# Mutating a minibinder against a streptococcal CHAP domain protein

The target is a CHAP domain-containing protein from Streptococcus.

Target sequence: MHLAGIIADRYDIYYRVHVEEYGWLDWAKNGENAGTEGLVKQVEAYEVRLVKKNSPAPGNTQRPFIKKVFKPNYNYNSYNAYPVGQCTWGAKALAPWASNFWGNGGQWAANARRDGFRVGTMPEVGAIACWTDSGYGHVAVVTHVQSQTRIQVKESNYAGNQFIANFRGWFNPTIGFGRVSYIYPD

Starting binder: QEFILYISIDDEPLFVNPPKEQLKELKKIFENPTSDEKRTVTMTANNGYKVTLTRSNGKQTLYID

The predicted pose of the binder on its target:
């Protein structure tokens, strides 16, 4: 939102949005985005403060705007479409927010990124670890993190074991199955 | 659901009870801030300022006259 008219040269415009389920977002100013995009949440209130230039902001300015990169919430259907005992089945069971249609384990990171999920190289508890460079592809759910090279996971189809368990304890995810990526739930 | 608007200058509110019809139109602007559809809502503040909110070309402008 931009300020115009007879006071525009003497005042800054600050504004914030009260959004359904999120409450008050932080302050935006002078044409910055405020509110949400792509979340399909109602705007419940809007606050505008016109303050003299060189005044401090009325409050926090860190997150005035939330744009949802579209990330389908697949948890609406708690069913699991992957073959029982496969690594994909185990990862879907442990991370119900994953798609039923991300294909083979090695395809999950690319398909999740295409669907708007964050994908990175740093392990986080609750993230899906995805190995793409092995001839088999594999996915697991991170349960513990000490460092980028020391994690624990739960998984299925590890060493032919077609049930969900923590088979490896602490291990280095960057060796053995090739490159690892992580699909984040948020 | 009742939409609420707070507008102040130097901590003084411009409106005590904004007109409900204009609030409905303002809500449409704030929920769709990047729409290319033009919307203009004009209100008179308690201090006599003419307050106009326009959404045009994905840009929102508040005019104080």
């Amino acid at each position: 939102m931009h300020l115009a008219g007879i006071i525009a040269d003497r005042y800054d415009i600050y504004y914030r949005v009260h959004v359904e389920e999120y409450g008050w977002l932080d302050w935006a100013k002078n044409g910055e985005n405020a509110g949400t995009e792509g979340l399909v949440k109602q705007v419940e209130a809007y606050e505008v403060r016109l303050v003299k230039k060189n005044s401090p902001a009325p409050g926090n300015t860190q997150r005035p705007f939330i744009k949802k990169v579209f990330k389908p919430n697949y948890n609406y259907n708690s069913y699991n479409a992957y073959p029982v005992g496969q690594c994909t089945w185990g990862a879907k069971a442990l991370a119900p927010w994953a798609s039923n249609f991300w294909g083979n384990g090695g395809q999950w990171a690319a398909n999740a990124r295409r669907d708007g999920f964050r994908v990175g190289t740093m392990p986080e508890v609750g993230a899906i670890a995805c190995w793409t460079d092995s001839g088999y592809g594999h996915v697991a759910v991170v349960t513990h993190v000490q460092s980028q090279t020391r994690i624990q996971v739960k998984e299925s189809n590890y060493a032919g074991n077609q049930f969900i368990a923590n088979f490896r304890g602490w291990f280095n995810p960057t060796i053995g199955f090739g490159r690892v990526s992580y699909i984040y739930p948020d | 659901q009742e939409f609420i608007l707070y507008i102040s200058i130097d901590d003084e509110p411009l409106f005590v009870n904004p007109p409900k019809e204009q609030l409905k139109e303002l809500k449409k602007i704030f929920e769709n801030p990047t729409s290319d559809e033009k919307r203009t809502v004009t209100m008179t503040a308690n201090n006599g300022y003419k307050v106009t909110l326009t959404r045009s070309n994905g840009k929102q402008t508040l005019y104080i006259d």

All structures and binding effects here are predictions from modelled interfaces, not measurements.

## Mutant 1

Problem: The starting binder is the current lead. How does it fare with Tyr6 to Arg, Phe30 to Val, Tyr63 to Phe and Ile64 to Thr?

Solution: The mutant scores far below the lead and is dropped. No reliable bound structure emerges. In the lead, binder Tyr6 rests against target Trp24 and Glu47, Phe30 against target Met1 and Tyr46, and Ile64 against target Ile7 and Leu50. Smaller or more polar replacements plausibly erode this packing.

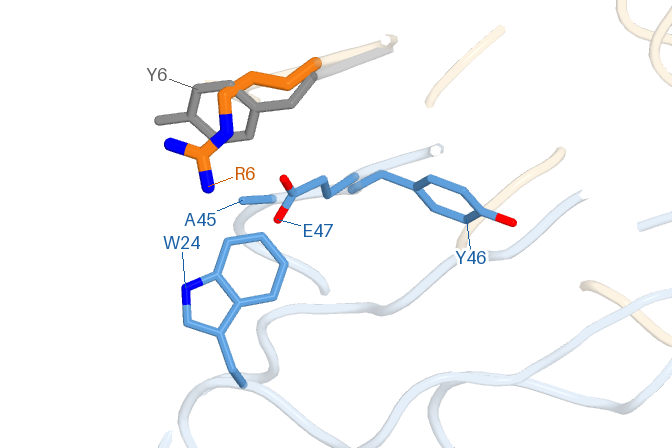
Binder Tyr6 to Arg, old side chain gray and new orange, with target Trp24, Ala45, Tyr46 and Glu47 in blue. In every panel, a dashed line is a polar contact in that particular model; the text counts only contacts that most of the models share.

## Mutant 2

Problem: What follows from Ile4 to Val, Ser8 to Asp and Phe30 to Gly?

Solution: These mutations are predicted to diminish binding, so the lead stands. On the binder's first strand, Val4 keeps its backbone hydrogen bonds and Asp8 gains a salt bridge to target Arg49. Gly30, however, only grazes target Tyr46. Losing a ring and placing flexible glycine in a helix may outweigh the new charge pair.

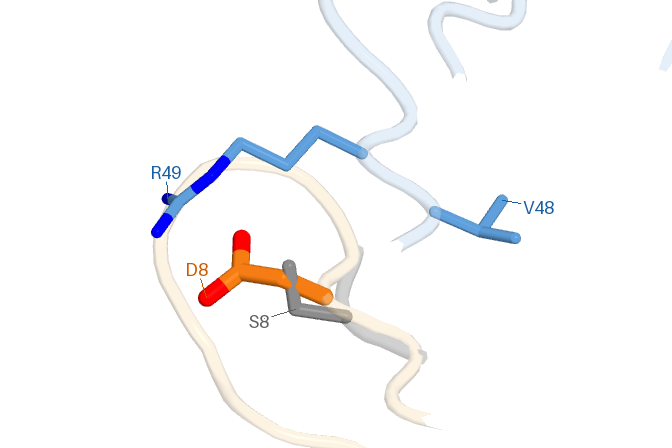
Ser8 to Asp, with target Val48 and Arg49.

## Mutant 3

Problem: What do Ile4 to Trp, Ile9 to Val, Asp10 to Trp and Ile64 to Leu do?

Solution: The mutant underperforms badly in silico and is discarded. Binder Trp4 reaches target Trp24 and Ala45, but Val9 loses target Tyr11, Trp10 loses the backbone bond to target Leu50, and Leu64 loses those to target Ala4 and Ile6. Extra hydrophobic surface apparently cannot replace strand pairing.

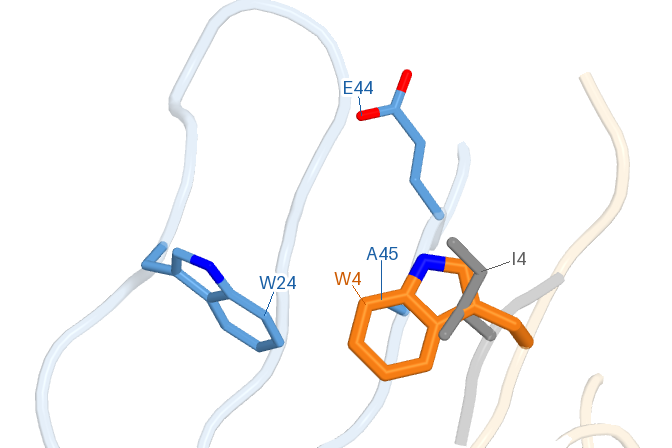
Ile4 to Trp, with target Trp24, Glu44 and Ala45.

## Mutant 4

Problem: How do Gln1 to Glu, Phe3 to Val, Leu5 to Met and Lys27 to Arg affect the binder?

Solution: It is predicted to bind more weakly, and the lead is kept. Binder Phe3, just before the first strand, lies across target Val43 through Tyr46, a patch valine only brushes. Met5 loosens against target Tyr46, while positions 1 and 27 lose already faint contacts. Thinner packing is the likely cost.

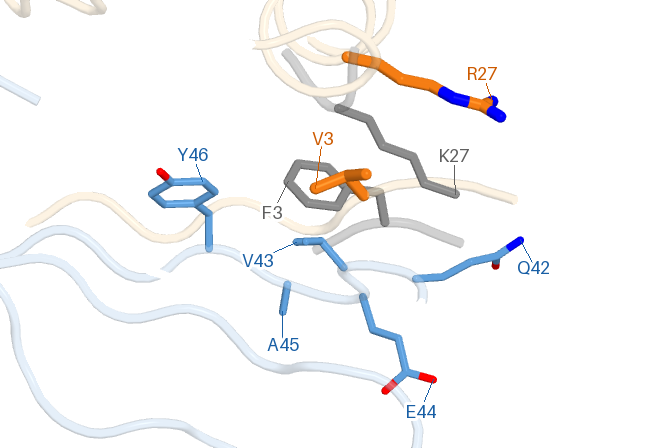
Phe3 to Val and Lys27 to Arg, with target Gln42 through Tyr46.

## Mutant 5

Problem: Where do Ile9 to Trp, Glu31 to Leu and Ile64 to Met leave the design?

Solution: It scores far below the lead, which stays. Binder Trp9 adds packing with target Ile7 and a hydrogen bond to target Tyr11, but Leu31 slips from target Val43. Met64, on the fourth strand, loses both backbone bonds, perhaps because methionine favors strands less than β-branched isoleucine does.

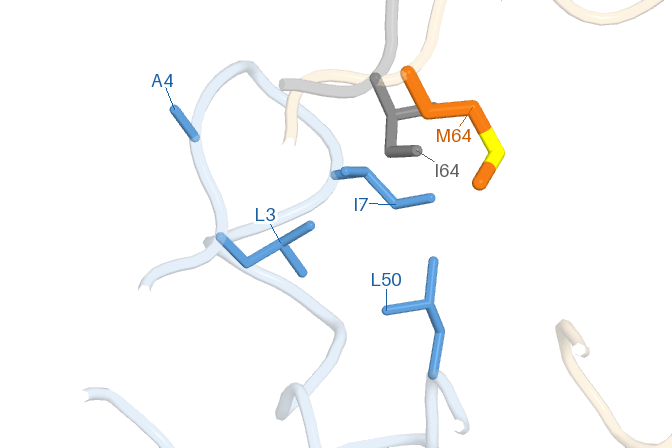
Ile64 to Met, with target Leu3, Ala4, Ile7 and Leu50.

## Mutant 6

Problem: What is the effect of Tyr6 to Arg, Gln60 to Asn and Ile64 to Val?

Solution: Predicted binding diminishes, and the mutant is set aside. Binder Arg6 keeps its backbone bonds but loses target Trp24 and forms no salt bridge with target Glu47. Asn60 preserves glutamine's contacts. The shorter Val64 gives up target Leu50 and the backbone bond to target Ile6. The losses cannot be weighed separately.

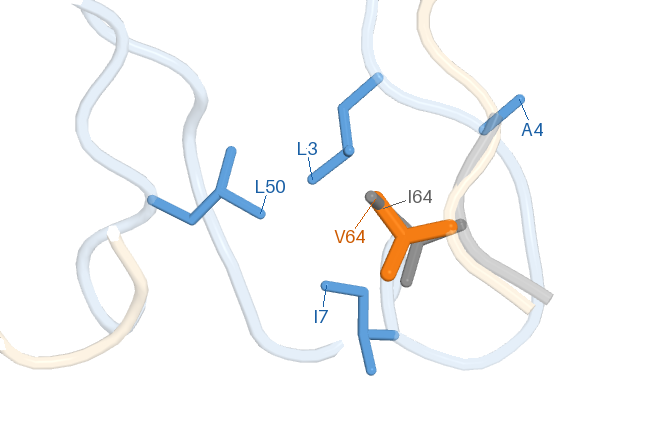
Ile64 to Val, with target Leu3, Ala4, Ile7 and Leu50.

## Mutant 7

Problem: What happens with Tyr6 to Arg, Ile9 to Tyr, Lys27 to Glu and Glu31 to Asp?

Solution: The mutant severely underperforms in silico and is dropped. Its placement is too uncertain to show what replaces binder Ile9's packing with target Tyr11 and Leu50. All three Arg6 mutants have fallen short, suggesting that arginine suits this site poorly, though it never appears alone.

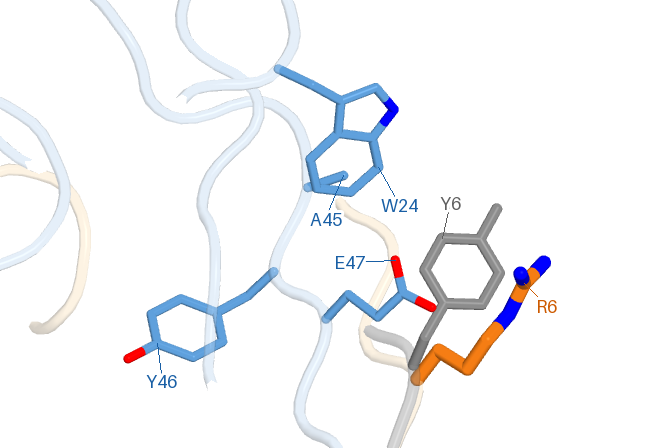
Tyr6 to Arg, with target Trp24, Ala45, Tyr46 and Glu47.

## Mutant 8

Problem: How do Phe3 to Gly, Ile4 to Leu, Tyr49 to Arg and Asp65 to Ser compare with the current lead?

Solution: The mutant is predicted to bind far more weakly and is not kept. Binder Gly3 has no side chain to cover target Val43 through Tyr46, and Leu4 loses its backbone bond to target Glu44. Arg49 and Ser65 make no lasting contact, and neighboring Ile64 comes unpaired. Both binder strands seem to fray.

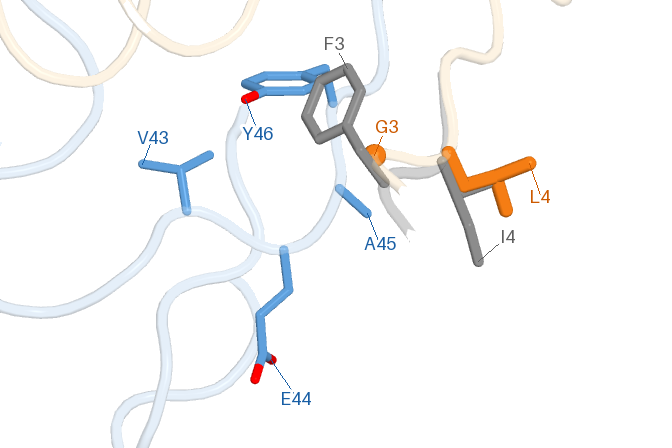
Phe3 to Gly and Ile4 to Leu, with target Val43 through Tyr46.

## Mutant 9

Problem: What comes of Tyr6 to Phe, Glu31 to Pro, Tyr63 to Asp and Asp65 to Asn?

Solution: This combination scores far below the lead and is discarded. Binder Phe6 loses target Trp24, and Pro31 barely reaches target Val43, while positions 63 and 65 keep their contacts. These modest shifts hardly explain the drop. Proline may distort the helix, and aspartate is a poor strand former.

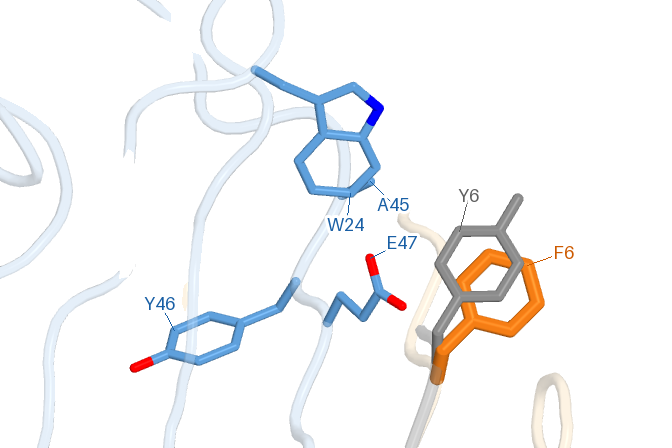
Tyr6 to Phe, with target Trp24, Ala45, Tyr46 and Glu47.

## Mutant 10

Problem: How does the binder respond to Tyr6 to Phe, Phe30 to Leu, Thr34 to Lys and Ile64 to Val?

Solution: It outperforms in silico and becomes the current lead, carrying all four mutations forward. Binder Lys34, in a loop, forms a salt bridge with target Glu37, which threonine could not. Phe6, Leu30 and Val64 lose target Trp24, Met1 and Leu50 respectively, but Leu30 still meets target Tyr46 and Val64 keeps both backbone bonds. Binder Tyr49 now packs against target Ile7, and Asp65 bonds to target Ile6's backbone. The salt bridge may help, but it is not tested alone.

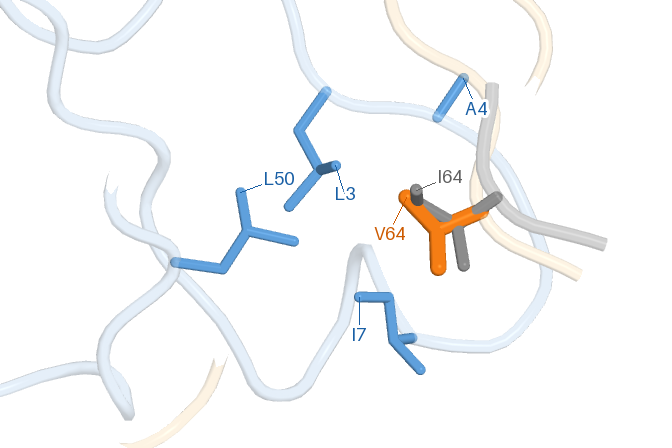
Ile64 to Val, with target Leu3, Ala4, Ile7 and Leu50.

## Mutant 11

Problem: What do Leu14 to Ala, Glu31 to Tyr, Thr61 to Ser and Tyr63 to Arg do to this lead?

Solution: They are predicted to diminish binding sharply and are dropped. Binder Tyr31 gains a hydrogen bond to target Val43's backbone, and Ala14 loses only a faint contact. Ser61 and Arg63 keep their contacts, but Val64 loses both backbone bonds, suggesting that weaker strand formers nearby loosen the fourth strand.

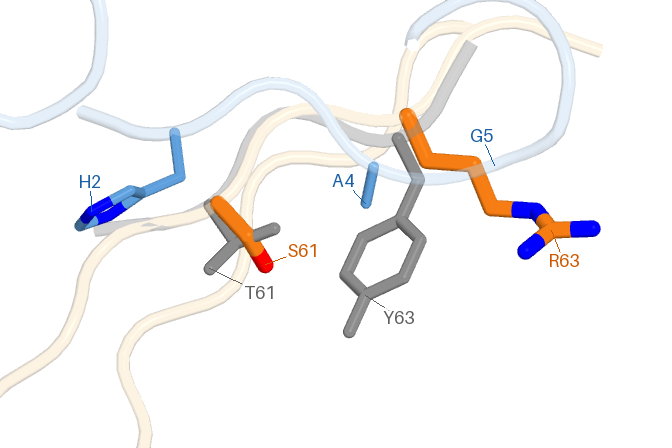
Tyr63 to Arg and Thr61 to Ser, with target His2, Ala4 and Gly5.

## Mutant 12

Problem: Where does a mutant with Ile4 to Arg, Tyr63 to Ile and Asp65 to Asn stand?

Solution: It scores above the current lead and replaces it, with all three mutations retained. Unchanged contacts leave the gain unexplained: binder Arg4 pairs with the backbone of target Glu44 and Tyr46, Ile63 meets target Ala4, and Asn65 bonds to target Ile6. Isoleucine may steady the strand, and arginine may complement target Glu44's charge, although no salt bridge appears.

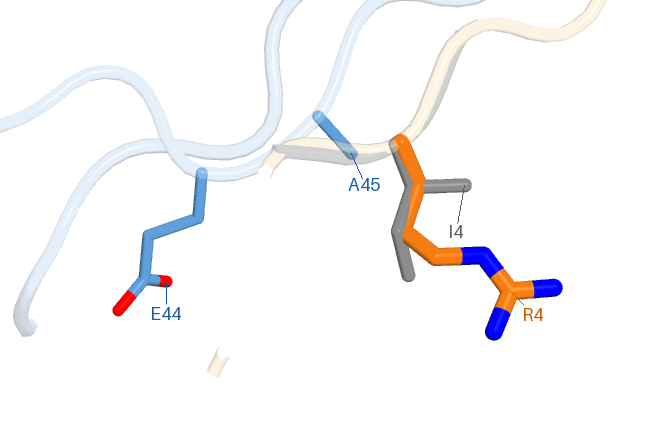
Ile4 to Arg, with target Glu44 and Ala45.

## Mutant 13

Problem: What results from Phe3 to Tyr, Leu5 to Thr and Leu30 to Met?

Solution: Predicted binding is far weaker, so the lead holds. Binder Met30 still meets target Tyr46, but the small, polar Thr5 scarcely does. Tyr3 merely skims target Glu44. Since smaller residues also lose packing here, the patch may suit phenylalanine's particular size and nonpolar ring.

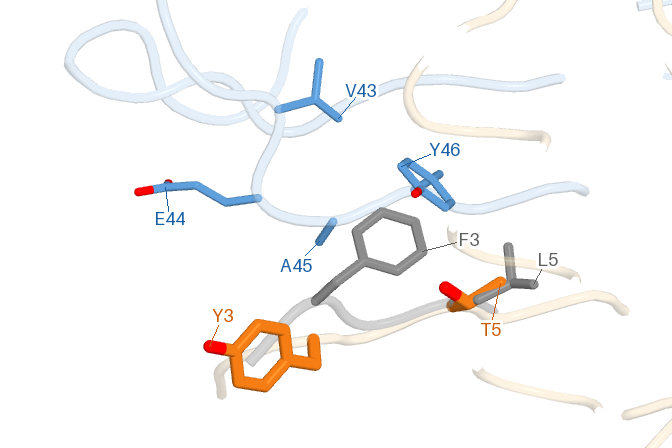
Phe3 to Tyr and Leu5 to Thr, with target Val43 through Tyr46.

## Mutant 14

Problem: How do Phe3 to Leu, Phe6 to Tyr, Asp10 to Ile and Lys59 to Met perform?

Solution: They underperform heavily in silico and are not adopted. Binder Leu3 covers only target Val43 and Ala45. Tyr6 misses target Trp24, which Phe6 reaches in the current lead. Met59 still meets target His2, but Ile10 loses hydrogen bonds to target Tyr11 and Leu50, probably freeing the first strand's end.

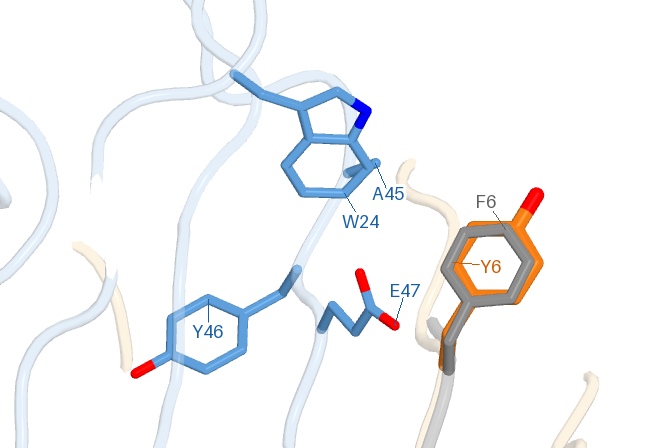
Phe6 to Tyr, with target Trp24, Ala45, Tyr46 and Glu47.

## Mutant 15

Problem: What changes with Leu14 to Ile, Tyr49 to Ile and Gln60 to Tyr?

Solution: The mutant scores far below the lead and is dropped. Binder position 14 stays out of contact, and Tyr60 retains target Met1 and His2. On the third strand, Ile49 loses target Ile7 and Leu53 loses target Met1, while Val64 loses its bond to target Ala4. Reduced reach at 49 or added bulk at 60 may shift the sheet.

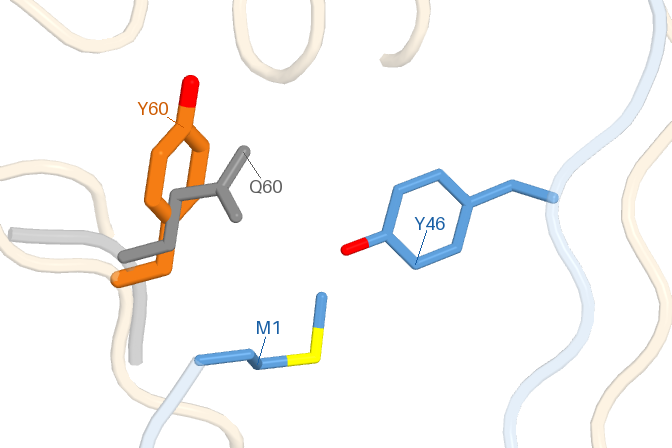
Gln60 to Tyr, with target Met1 and Tyr46.

## What this target wants

The best design is mutant 12, which scores far above the start and has a confidently predicted interface.

Final binder: QEFRLFISIDDEPLFVNPPKEQLKELKKILENPKSDEKRTVTMTANNGYKVTLTRSNGKQTLIVN

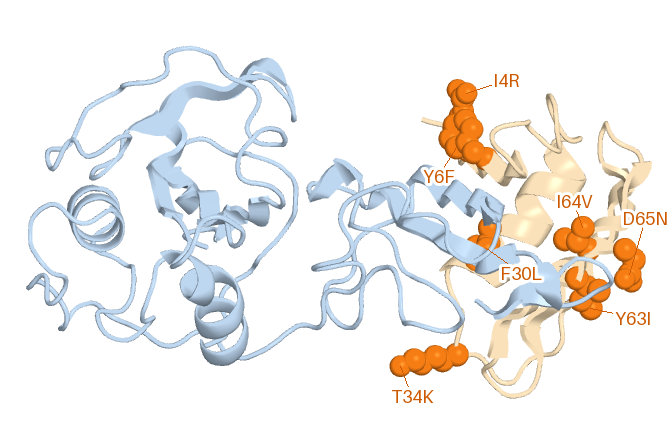
The whole final complex, target pale blue and binder pale orange, with side chains that differ from the start as orange spheres.

The predictions favor two paired strands: binder positions 4, 6, 8 and 10 bond to the backbone of target Glu44 through Leu50, and positions 60, 62 and 64 to target His2 through Ile6. Around these they favor binder Phe3 across target Val43 through Tyr46, leucines at 5 and 30 against target Tyr46, and an aromatic ring at 6 near target Trp24. Binder Ile9 and the hydrogen-bonding Asp10 engage target Tyr11, Tyr49 covers target Ile7, and β-branched residues suit 63 and 64. The best design also pairs Lys34 with target Glu37 and carries Arg4.

The predictions disfavor replacing binder Phe3 or Asp10, arginine at 6, glycine or proline in the helix, and new side-chain contacts gained at the expense of backbone pairing. Every mutant combines several mutations, so each single-position preference remains an inference.